The target is a transposase from Sulfolobaceae, possibly a single domain of it.

Target sequence: MEDIIDRVSDVIAKLYKGEPLTEDDRVYAIAILQVVLKHLKSWQDLIKKIEELEEKVKMQDEKINEMIEYENELKKKLKIAENKLLILEKNVFLLPKN

Starting minibinder sequence: SKRKILRKLARKFLFVSDKLKDAAKRFEEGFSDEGLKEVAPLLVEAISLAKQIIKALEEMEEEEEEEEE

Predicted complex (target, then binder):
Amino acid sequence: MEDIIDRVSDVIAKLYKGEPLTEDDRVYAIAILQVVLKHLKSWQDLIKKIEELEEKVKMQDEKINEMIEYENELKKKLKIAENKLLILEKNVFLLPKN
Amino acid sequence: SKRKILRKLARKFLFVSDKLKDAAKRFEEGFSDEGLKEVAPLLVEAISLAKQIIKALEEMEEEEEEEEE
């Protein structure tokens, strides 16, 4: 893969310098192009699926954060109720009832 | 994060590969030096983006393994 990029990049450099391409340069670049084009739709389909899966993960992370916020609110309500029970418990012990 | 980078790489690959397909269509037979000037940079970019996507996926897999262990 890295060798392919280097070799096609050499062809690009020759084109920009105005140097003539050898027949080997042309045949190599066209062969690589044909291989890539043959598989291009398959590569695109796989990469679209990757993008779709990453979007789903983002949405799941957002749901998890919402659940964490809800959990924190429930913890606050539970602590308030606990404090009310503690106050009631103190008041029952202080009631004079014979 | 790696997931945000992967999404950007995927979008760029899909854009570049569509441009590559169109450029190749214009020069289906007997690619000239002028045709290669248009196609060859797109070819290199598409291959490079595919390689970067693979590398990003491998790095994400390694991070997930470390968190699970």
């Amino acid at each position: 893969m890295e060798d392919i990029i280097d070799r096609v990049s050499d062809v690009i450099a020759k084109l920009y310098k105005g140097e003539p391409l050898t027949e080997d340069d042309r045949v190599y670049a066209i062969a690589i192009l044909q291989v890539v084009l043959k598989h291009l739709k398959s590569w695109q389909d796989l990469i679209k699926k990757i993008e779709e899966l990453e979007e789903k993960v983002k949405m799941q992370d957002e749901k998890i954060n919402e659940m964490i916020e809800y959990e924190n609110e429930l913890k606050k309500k539970l602590k308030i109720a606990e404090n009310k029970l503690l106050i009631l418990e103190k008041n029952v012990f202080l009631l004079p009832k014979n | 994060s790696k997931r945000k980078i992967l999404r950007k790489l995927a979008r760029k690959f899909l854009f570049v590969s569509d441009k590559l397909k169109d450029a190749a269509k214009r020069f289906e037979e007997g690619f000239s030096d002028e045709g290669l000037k248009e196609v060859a940079p797109l070819l290199v970019e598409a291959i490079s983006l595919a390689k970067q996507i693979i590398k990003a996926l491998e790095e994400m897999e390694e991070e997930e393994e470390e968190e699970e262990e």

All structures and outcomes here are computed, and no experiment backs them.

Trial 1 changes the binder's serine 48 to arginine. The serine, on the second helix, only grazes target Ile5. The replacement is flagged as a possible affinity gain over the starting design and becomes the reference. Arg48 rests against Ile5, probably because its long hydrocarbon stem reaches a surface that serine is too short to cover.

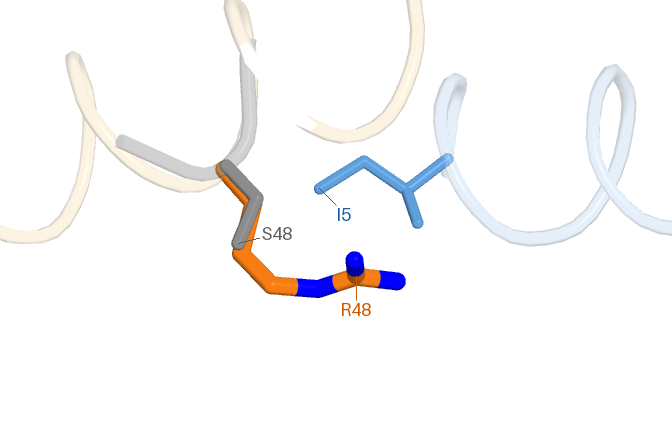
Serine 48 to arginine beside target Ile5, with the old side chain gray, the new one orange and target residues blue. Each close-up shows one of several predicted models, with close polar atoms joined by dashes; some don't hold up in repeat predictions, and the text doesn't count them.

Trial 2 combines arginine 7 to lysine with phenylalanine 31 to tyrosine. Arg7, on the first helix, lies against target Glu54 and Lys58 and forms a salt bridge with Glu55. Phe31, in the loop, contacts target Ile30 and Leu33 and makes a backbone hydrogen bond to Arg26. With both in place, the binder is predicted to bind about the same, and the reference stands. Lys7 only brushes target Glu51 and Glu55, while Tyr31 keeps the Arg26 and Ile30 contacts. Gains elsewhere, including a salt bridge from binder Arg3 to target Asp61, may offset the losses.

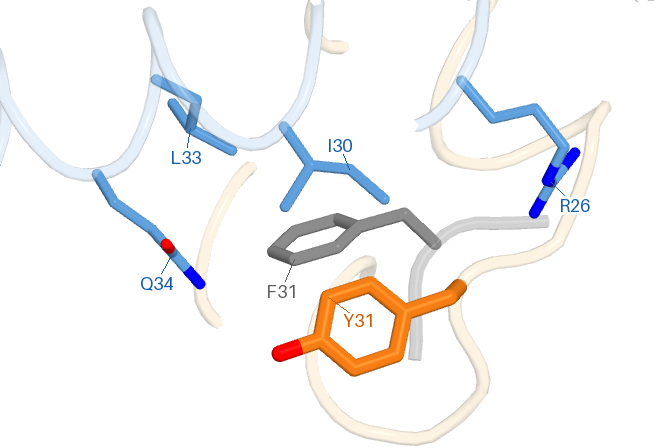
Phenylalanine 31 to tyrosine, with target Arg26, Ile30, Leu33 and Gln34.

Trial 3 pairs phenylalanine 31 to isoleucine with alanine 40 to lysine. Phe31 touches target Arg26, Ile30 and Leu33, and Ala40, on the second helix, touches Ile12. Against the reference, the computed outcome is strongly negative for binding, and the pair is dropped. No reliable bound arrangement emerges. Burying a charge beside the hydrophobic Ile12 could be costly, as could losing the loop's aromatic ring, but the two effects cannot be separated.

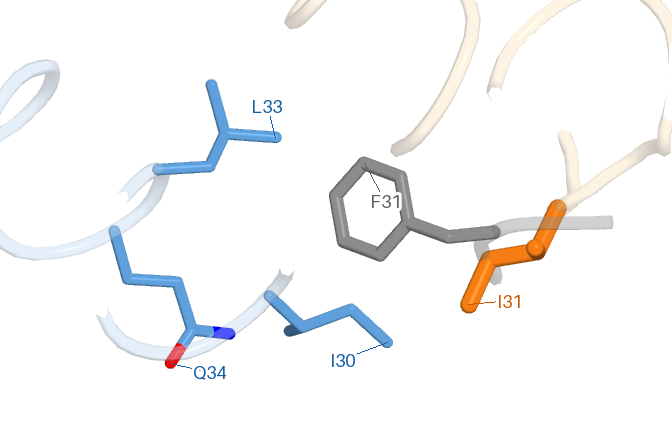
Phenylalanine 31 to isoleucine, laid onto the reference's pose, with target Ile30, Leu33 and Gln34.

Trial 4 makes lysine 21 to methionine and isoleucine 53 to alanine. Lys21, on the first helix, lightly touches target Leu40 and Gln44, while Ile53, on the second, sits against target Ile47. The flag is a possible affinity loss, so neither is kept. Met21 settles against target Leu40, but Ala53 has no lasting contact, and binder Arg3 loses its hold on target Glu54 and Val57. Those losses may outweigh the added hydrophobic contact.

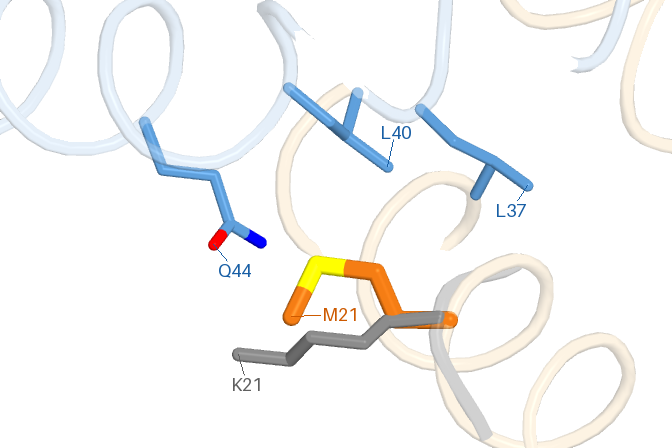
Lysine 21 to methionine, with target Leu37, Leu40 and Gln44.

Trial 5 tries phenylalanine 31 to leucine with lysine 37 to glutamate. Phe31 meets target Arg26, Ile30 and Leu33, and Lys37, on the second helix, lies along target Leu15 and Tyr16. This variant is expected to bind far worse than the reference and is set aside. Its placement on the target is uncertain. As in trial 3, the loop loses its ring, but the shorter, oppositely charged side chain at position 37 could equally be responsible.

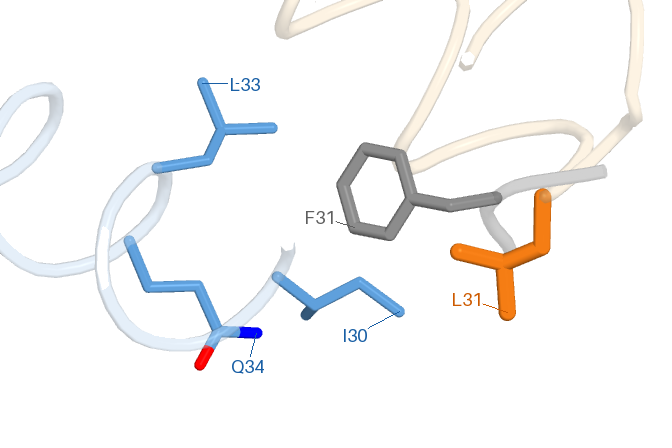
Phenylalanine 31 to leucine, laid onto the reference's pose, with target Ile30, Leu33 and Gln34.

Trial 6 joins lysine 37 to tyrosine with lysine 51 to serine. Lys37 contacts target Leu15 and Tyr16, and Lys51, farther along the same helix, skims Ile5. The computed result is negative for binding, and the reference is unchanged. Tyr37 keeps only Leu15, Ser51 just reaches target Met1, and binder Asp33 comes away from Leu15. Thinner coverage of this patch may explain the decline, though neither replacement is tested alone.

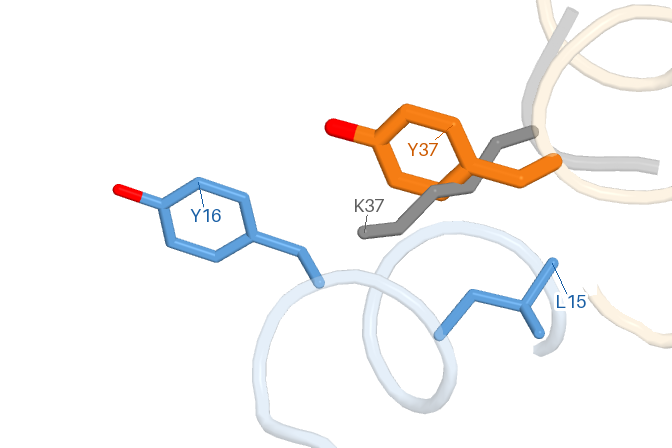
Lysine 37 to tyrosine, with target Leu15 and Tyr16.

Trial 7 changes arginine 48 to proline, at the position that covers target Ile5. It is flagged as a possible large affinity loss, and Arg48 stays. The prediction yields no dependable complex. Proline lacks the backbone hydrogen that a helix needs, so it probably distorts the second helix as well as giving up arginine's reach.

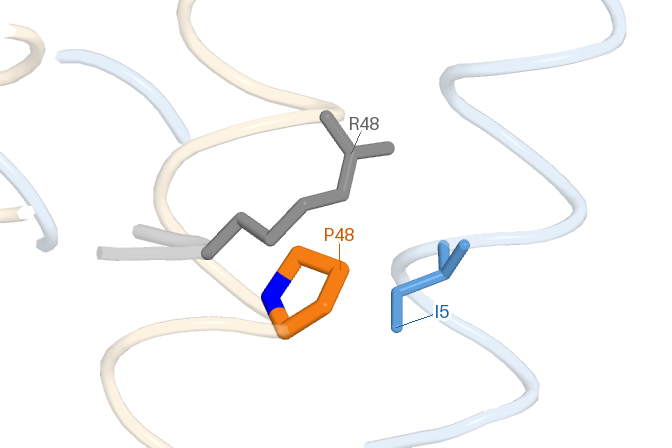
Arginine 48 to proline, with target Ile5.

Trial 8 changes serine 17 to alanine. Ser17, on the first helix, sits against target Leu40 and Gln44 and hydrogen-bonds to the latter. With alanine in place, the binder plausibly binds far worse, and the replacement is discarded. No trustworthy bound structure is found. Alanine lacks only the hydroxyl, which suggests that polar pairing with Gln44 matters here, although the contacts alone hardly account for so large a drop.

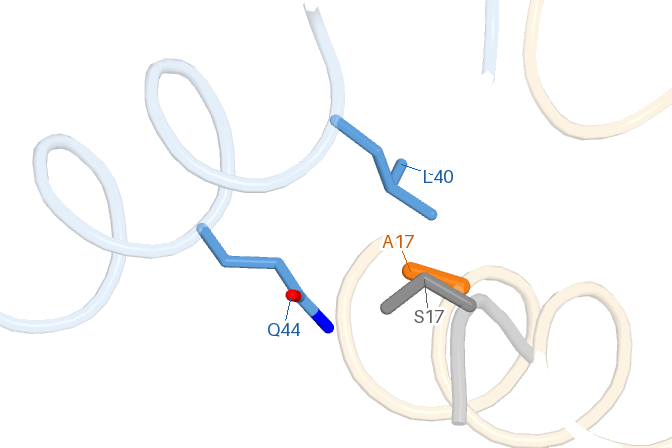
Serine 17 to alanine, with target Leu40 and Gln44.

Trial 9 changes leucine 43 to tyrosine. Leu43, on the second helix, nestles among target Ile32, Leu33 and Val36. Compared with the reference, the computed effect on binding is sharply negative, so leucine remains. The binder cannot be placed with confidence. This hydrophobic site probably has too little room for a rigid ring and no good partner for its hydroxyl.

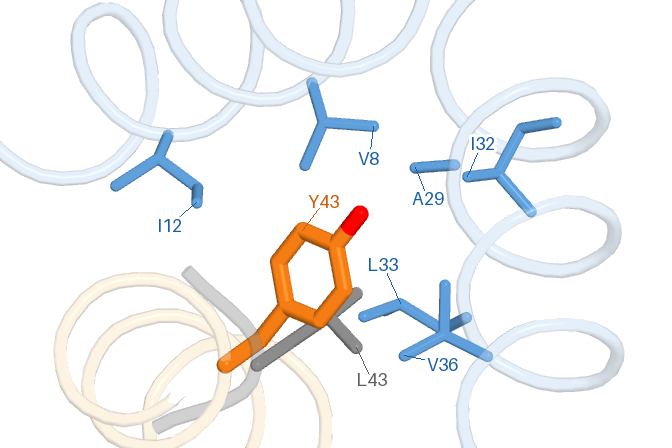
Leucine 43 to tyrosine, with target Val8, Ile12, Ala29, Ile32, Leu33 and Val36.

Trial 10 changes aspartate 33 to tyrosine. Asp33, near the start of the second helix, touches target Leu15 and forms a salt bridge with Arg26. The flag is a possible steep loss of affinity, and the reference is retained. The modelled complex is too uncertain to give contacts. A neutral, bulky ring cannot replace the charge pairing with Arg26, which is the likely cost.

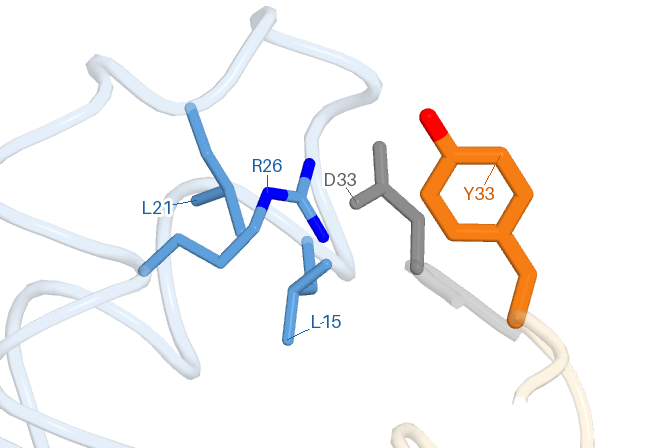
Aspartate 33 to tyrosine, laid onto the reference's pose, with target Leu15, Leu21 and Arg26.

Trial 11 changes proline 41 to lysine. Pro41, within the second helix, lies against target Ile12. The binder is predicted to bind much worse with lysine, which is not carried forward. Again no credible docking results. A compact nonpolar ring may suit Ile12 better than a long charged chain, and proline may also shape the helix in a way that fits the target.

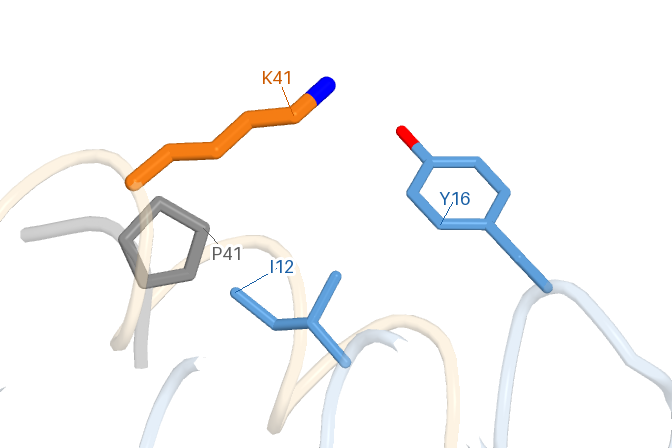
Proline 41 to lysine, with target Ile12 and Tyr16.

Trial 12 combines leucine 6 to phenylalanine with isoleucine 47 to leucine. Leu6, on the first helix, contacts target Ile50 and Glu54, and binder Ile47, on the second, contacts target Ile5 and Val36. The computed outcome is positive for binding, and the pair enters the reference. Phe6 lies against target Ile50 and Glu51, while Leu47 keeps Ile5 but leaves Val36. Binder Arg3 and Lys51 gain salt bridges to target Asp61 and Glu2 respectively, and binder Met60 reaches Glu54, although several contacts along the first helix lapse. The binder may be seated better overall, but neither replacement can be credited alone.

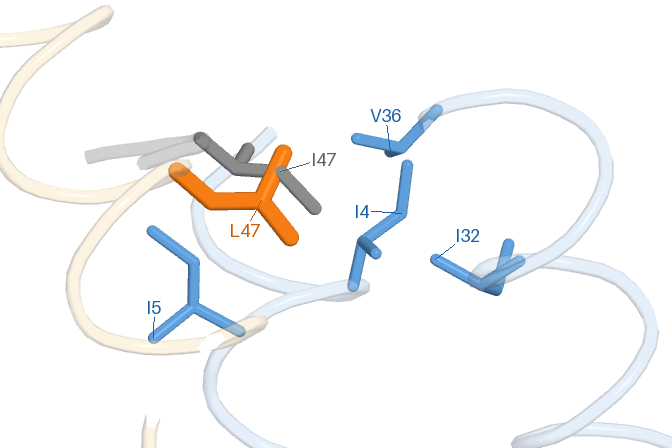
Isoleucine 47 to leucine, with target Ile4, Ile5, Ile32 and Val36.

Trial 13 pairs aspartate 33 to leucine with lysine 51 to tryptophan. Asp33 touches target Leu15 and pairs with Arg26, while Lys51 now touches target Met1 and pairs with Glu2. The variant is flagged as a possible major affinity loss and is dropped. It has no well-defined position on the target. Both replacements remove a charge used in a salt bridge, and trial 10 suggests that losing Asp33 could be enough.

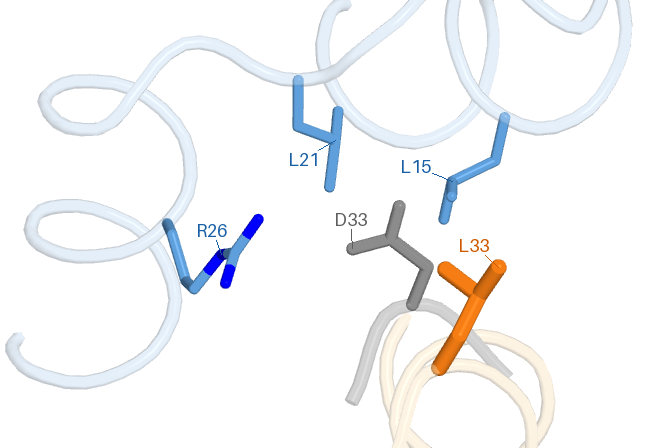
Aspartate 33 to leucine, with target Leu15, Leu21 and Arg26.

Trial 14 makes lysine 37 to tyrosine and lysine 51 to glutamate. Lys37 rests on target Leu15 and Tyr16, and Lys51 meets Met1 and Glu2. With these in place, the binder plausibly binds far worse, so both lysines stay. Tyr37 keeps both neighbors, but Glu51 puts a negative charge beside target Glu2, and binder Asp33 again loses Leu15. Repulsion in place of a salt bridge could explain why the drop exceeds that of trial 6, though the reference has changed in between.

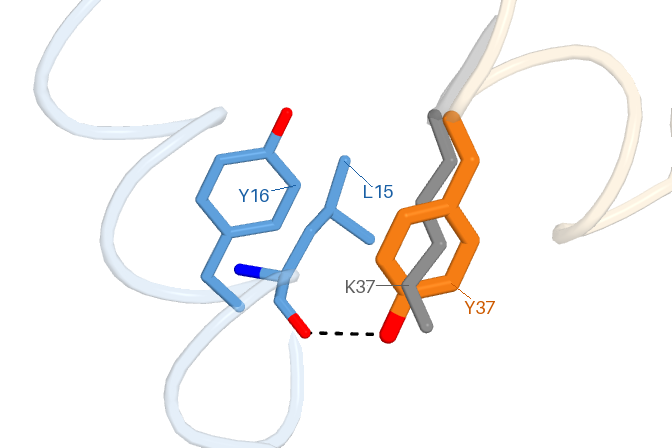
Lysine 37 to tyrosine, with target Leu15 and Tyr16.

Trial 15 changes alanine 40 to leucine. The alanine touches only target Ile12. Measured against the reference, the computed outcome is favorable for binding, and this variant takes over as the reference. Binder Leu40 reaches target Val8, Val11, Ile12 and Ala29, apparently filling a hydrophobic hollow that alanine leaves open. Such a site would also be a poor home for the lysine of trial 3. Nearby, binder Phe27 takes over from Phe31 against target Ile30 and Leu33.

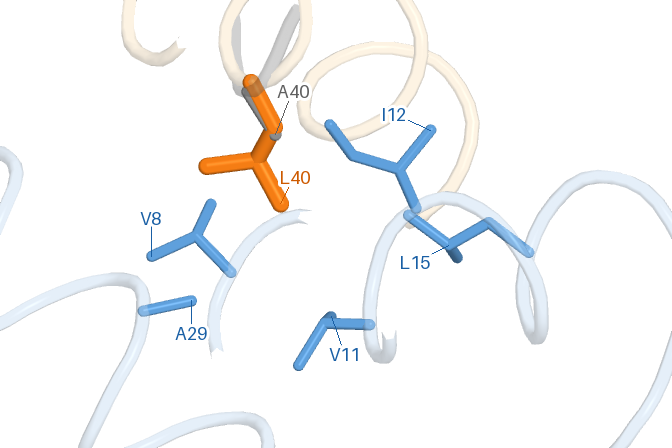
Alanine 40 to leucine, with target Val8, Val11, Ile12, Leu15 and Ala29.

Trial 16 changes serine 17 to tryptophan, where the serine contacts target Leu40 and hydrogen-bonds to Gln44. The flag is a possible affinity loss, and serine is kept. Trp17 spreads across target Leu37, Leu40, Lys41 and Gln44 and still makes a hydrogen bond to Gln44. However, binder Asp18 loses its own bond to Gln44, and binder Phe6 and Leu14 lose target Glu51 and Lys48 respectively. The large ring may shift the first helix, while its ability to hydrogen-bond may explain why the drop is milder than with alanine.

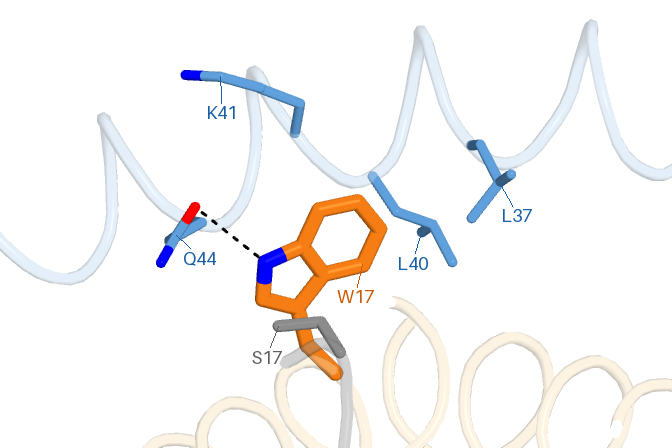
Serine 17 to tryptophan, with target Leu37, Leu40, Lys41 and Gln44.

Trial 17 changes arginine 48 to glutamine, again beside target Ile5. The binder is expected to bind about as well as before, and Arg48 remains in the reference. Gln48 also leans on Ile5. Taken with the serine and proline results, this suggests that the position needs a fairly long, helix-friendly side chain and that positive charge is optional.

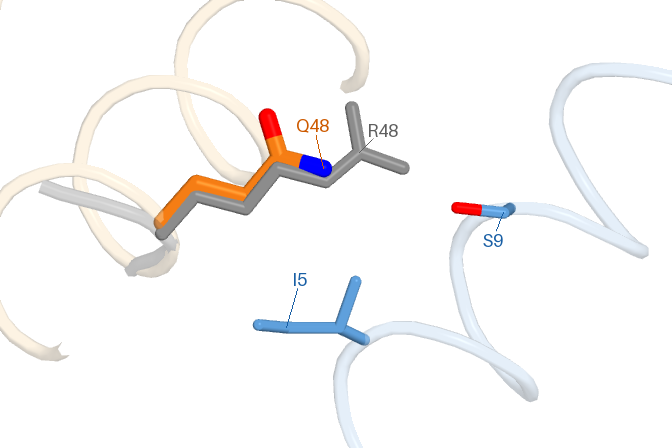
Arginine 48 to glutamine, with target Ile5 and Ser9.

Trial 18 changes leucine 14 to asparagine. Leu14, on the first helix, lies against target Gln44 and Lys48. The computed outcome is flat for binding, so the reference holds. Asn14 trades those contacts for a hydrogen bond to Gln44, and binder Lys21 gains one as Ser17 loses its own. The polar partners of Gln44 seem able to rearrange, so the serine's bond may be dispensable when others take its place.

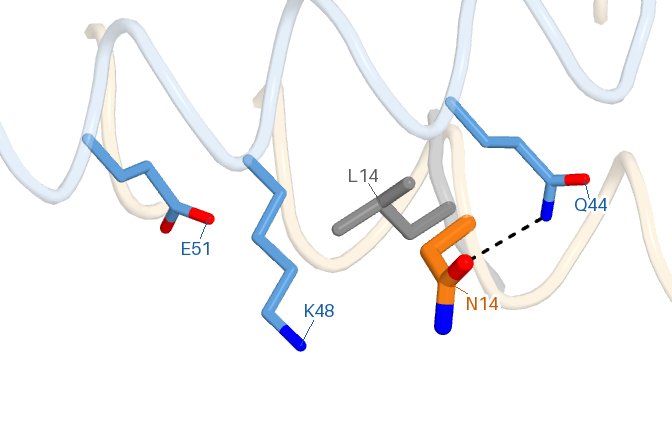
Leucine 14 to asparagine, with target Gln44, Lys48 and Glu51.

Trial 19 changes phenylalanine 31 to tyrosine on its own. In the current reference, Phe31 only grazes target Arg26. The flag is that affinity possibly does not change, and the replacement is not adopted. Tyr31 makes glancing contact with target Arg26, Ile30 and Gln34. With binder Phe27 covering the neighboring hydrophobic patch, an extra hydroxyl at this edge probably matters little.

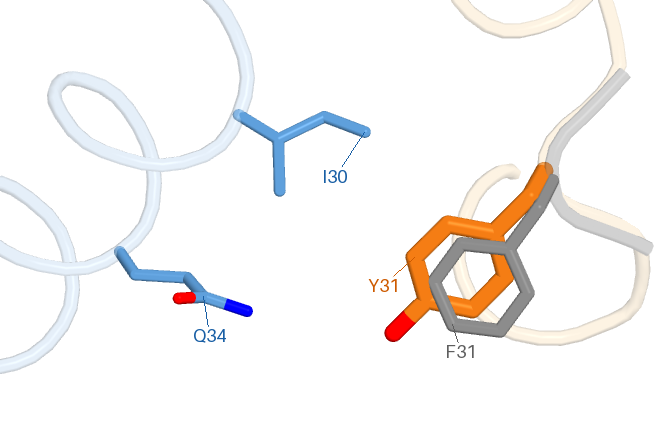
Phenylalanine 31 to tyrosine, with target Ile30 and Gln34.

The best design overall is that of trial 15, which carries leucine 6 to phenylalanine, alanine 40 to leucine, isoleucine 47 to leucine and serine 48 to arginine. It is predicted to bind far better than the starting design, with a confidently modelled interface.

Final sequence: SKRKIFRKLARKFLFVSDKLKDAAKRFEEGFSDEGLKEVLPLLVEALRLAKQIIKALEEMEEEEEEEEE

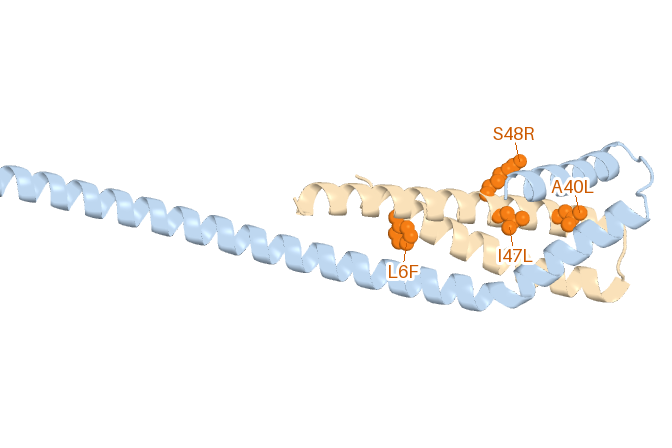
The final complex, with the target pale blue, the binder pale orange and the side chains that differ from the start as orange spheres.

The predictions favor a binder whose second helix lays nonpolar side chains into the target's hydrophobic surface. Binder Leu40 fills the hollow by target Val8, Val11, Ile12 and Ala29, and Leu43 fits against Ile32, Leu33 and Val36. Binder Pro41 and Val44 cover target Ile12, while Leu47 and a long side chain at 48, either arginine or glutamine, cover Ile5. Complementary charges flank this core, with binder Asp33 facing target Arg26 and binder Lys51 facing target Glu2.

On the first helix, the favored design sets Phe6 against target Ile50, Phe13 against Trp43 and Ile47, and Phe27 against Ile30 and Leu33. Its Arg3, Arg7 and Arg11 pair with the acidic stretch from target Glu51 to Asp61. Target Gln44 appears to want hydrogen-bonding partners, with a small polar residue at binder position 17. Position 14 accepts leucine or asparagine, and position 31 accepts phenylalanine or tyrosine.

The predictions disfavor proline at binder position 48, tyrosine at 43 or 33, lysine at 41, and alanine or tryptophan at 17. On weaker evidence from paired replacements, they also argue against a charge at 40, an aliphatic residue at 31, alanine at 53, and giving up the lysines at 37 and 51, especially for an acid beside target Glu2.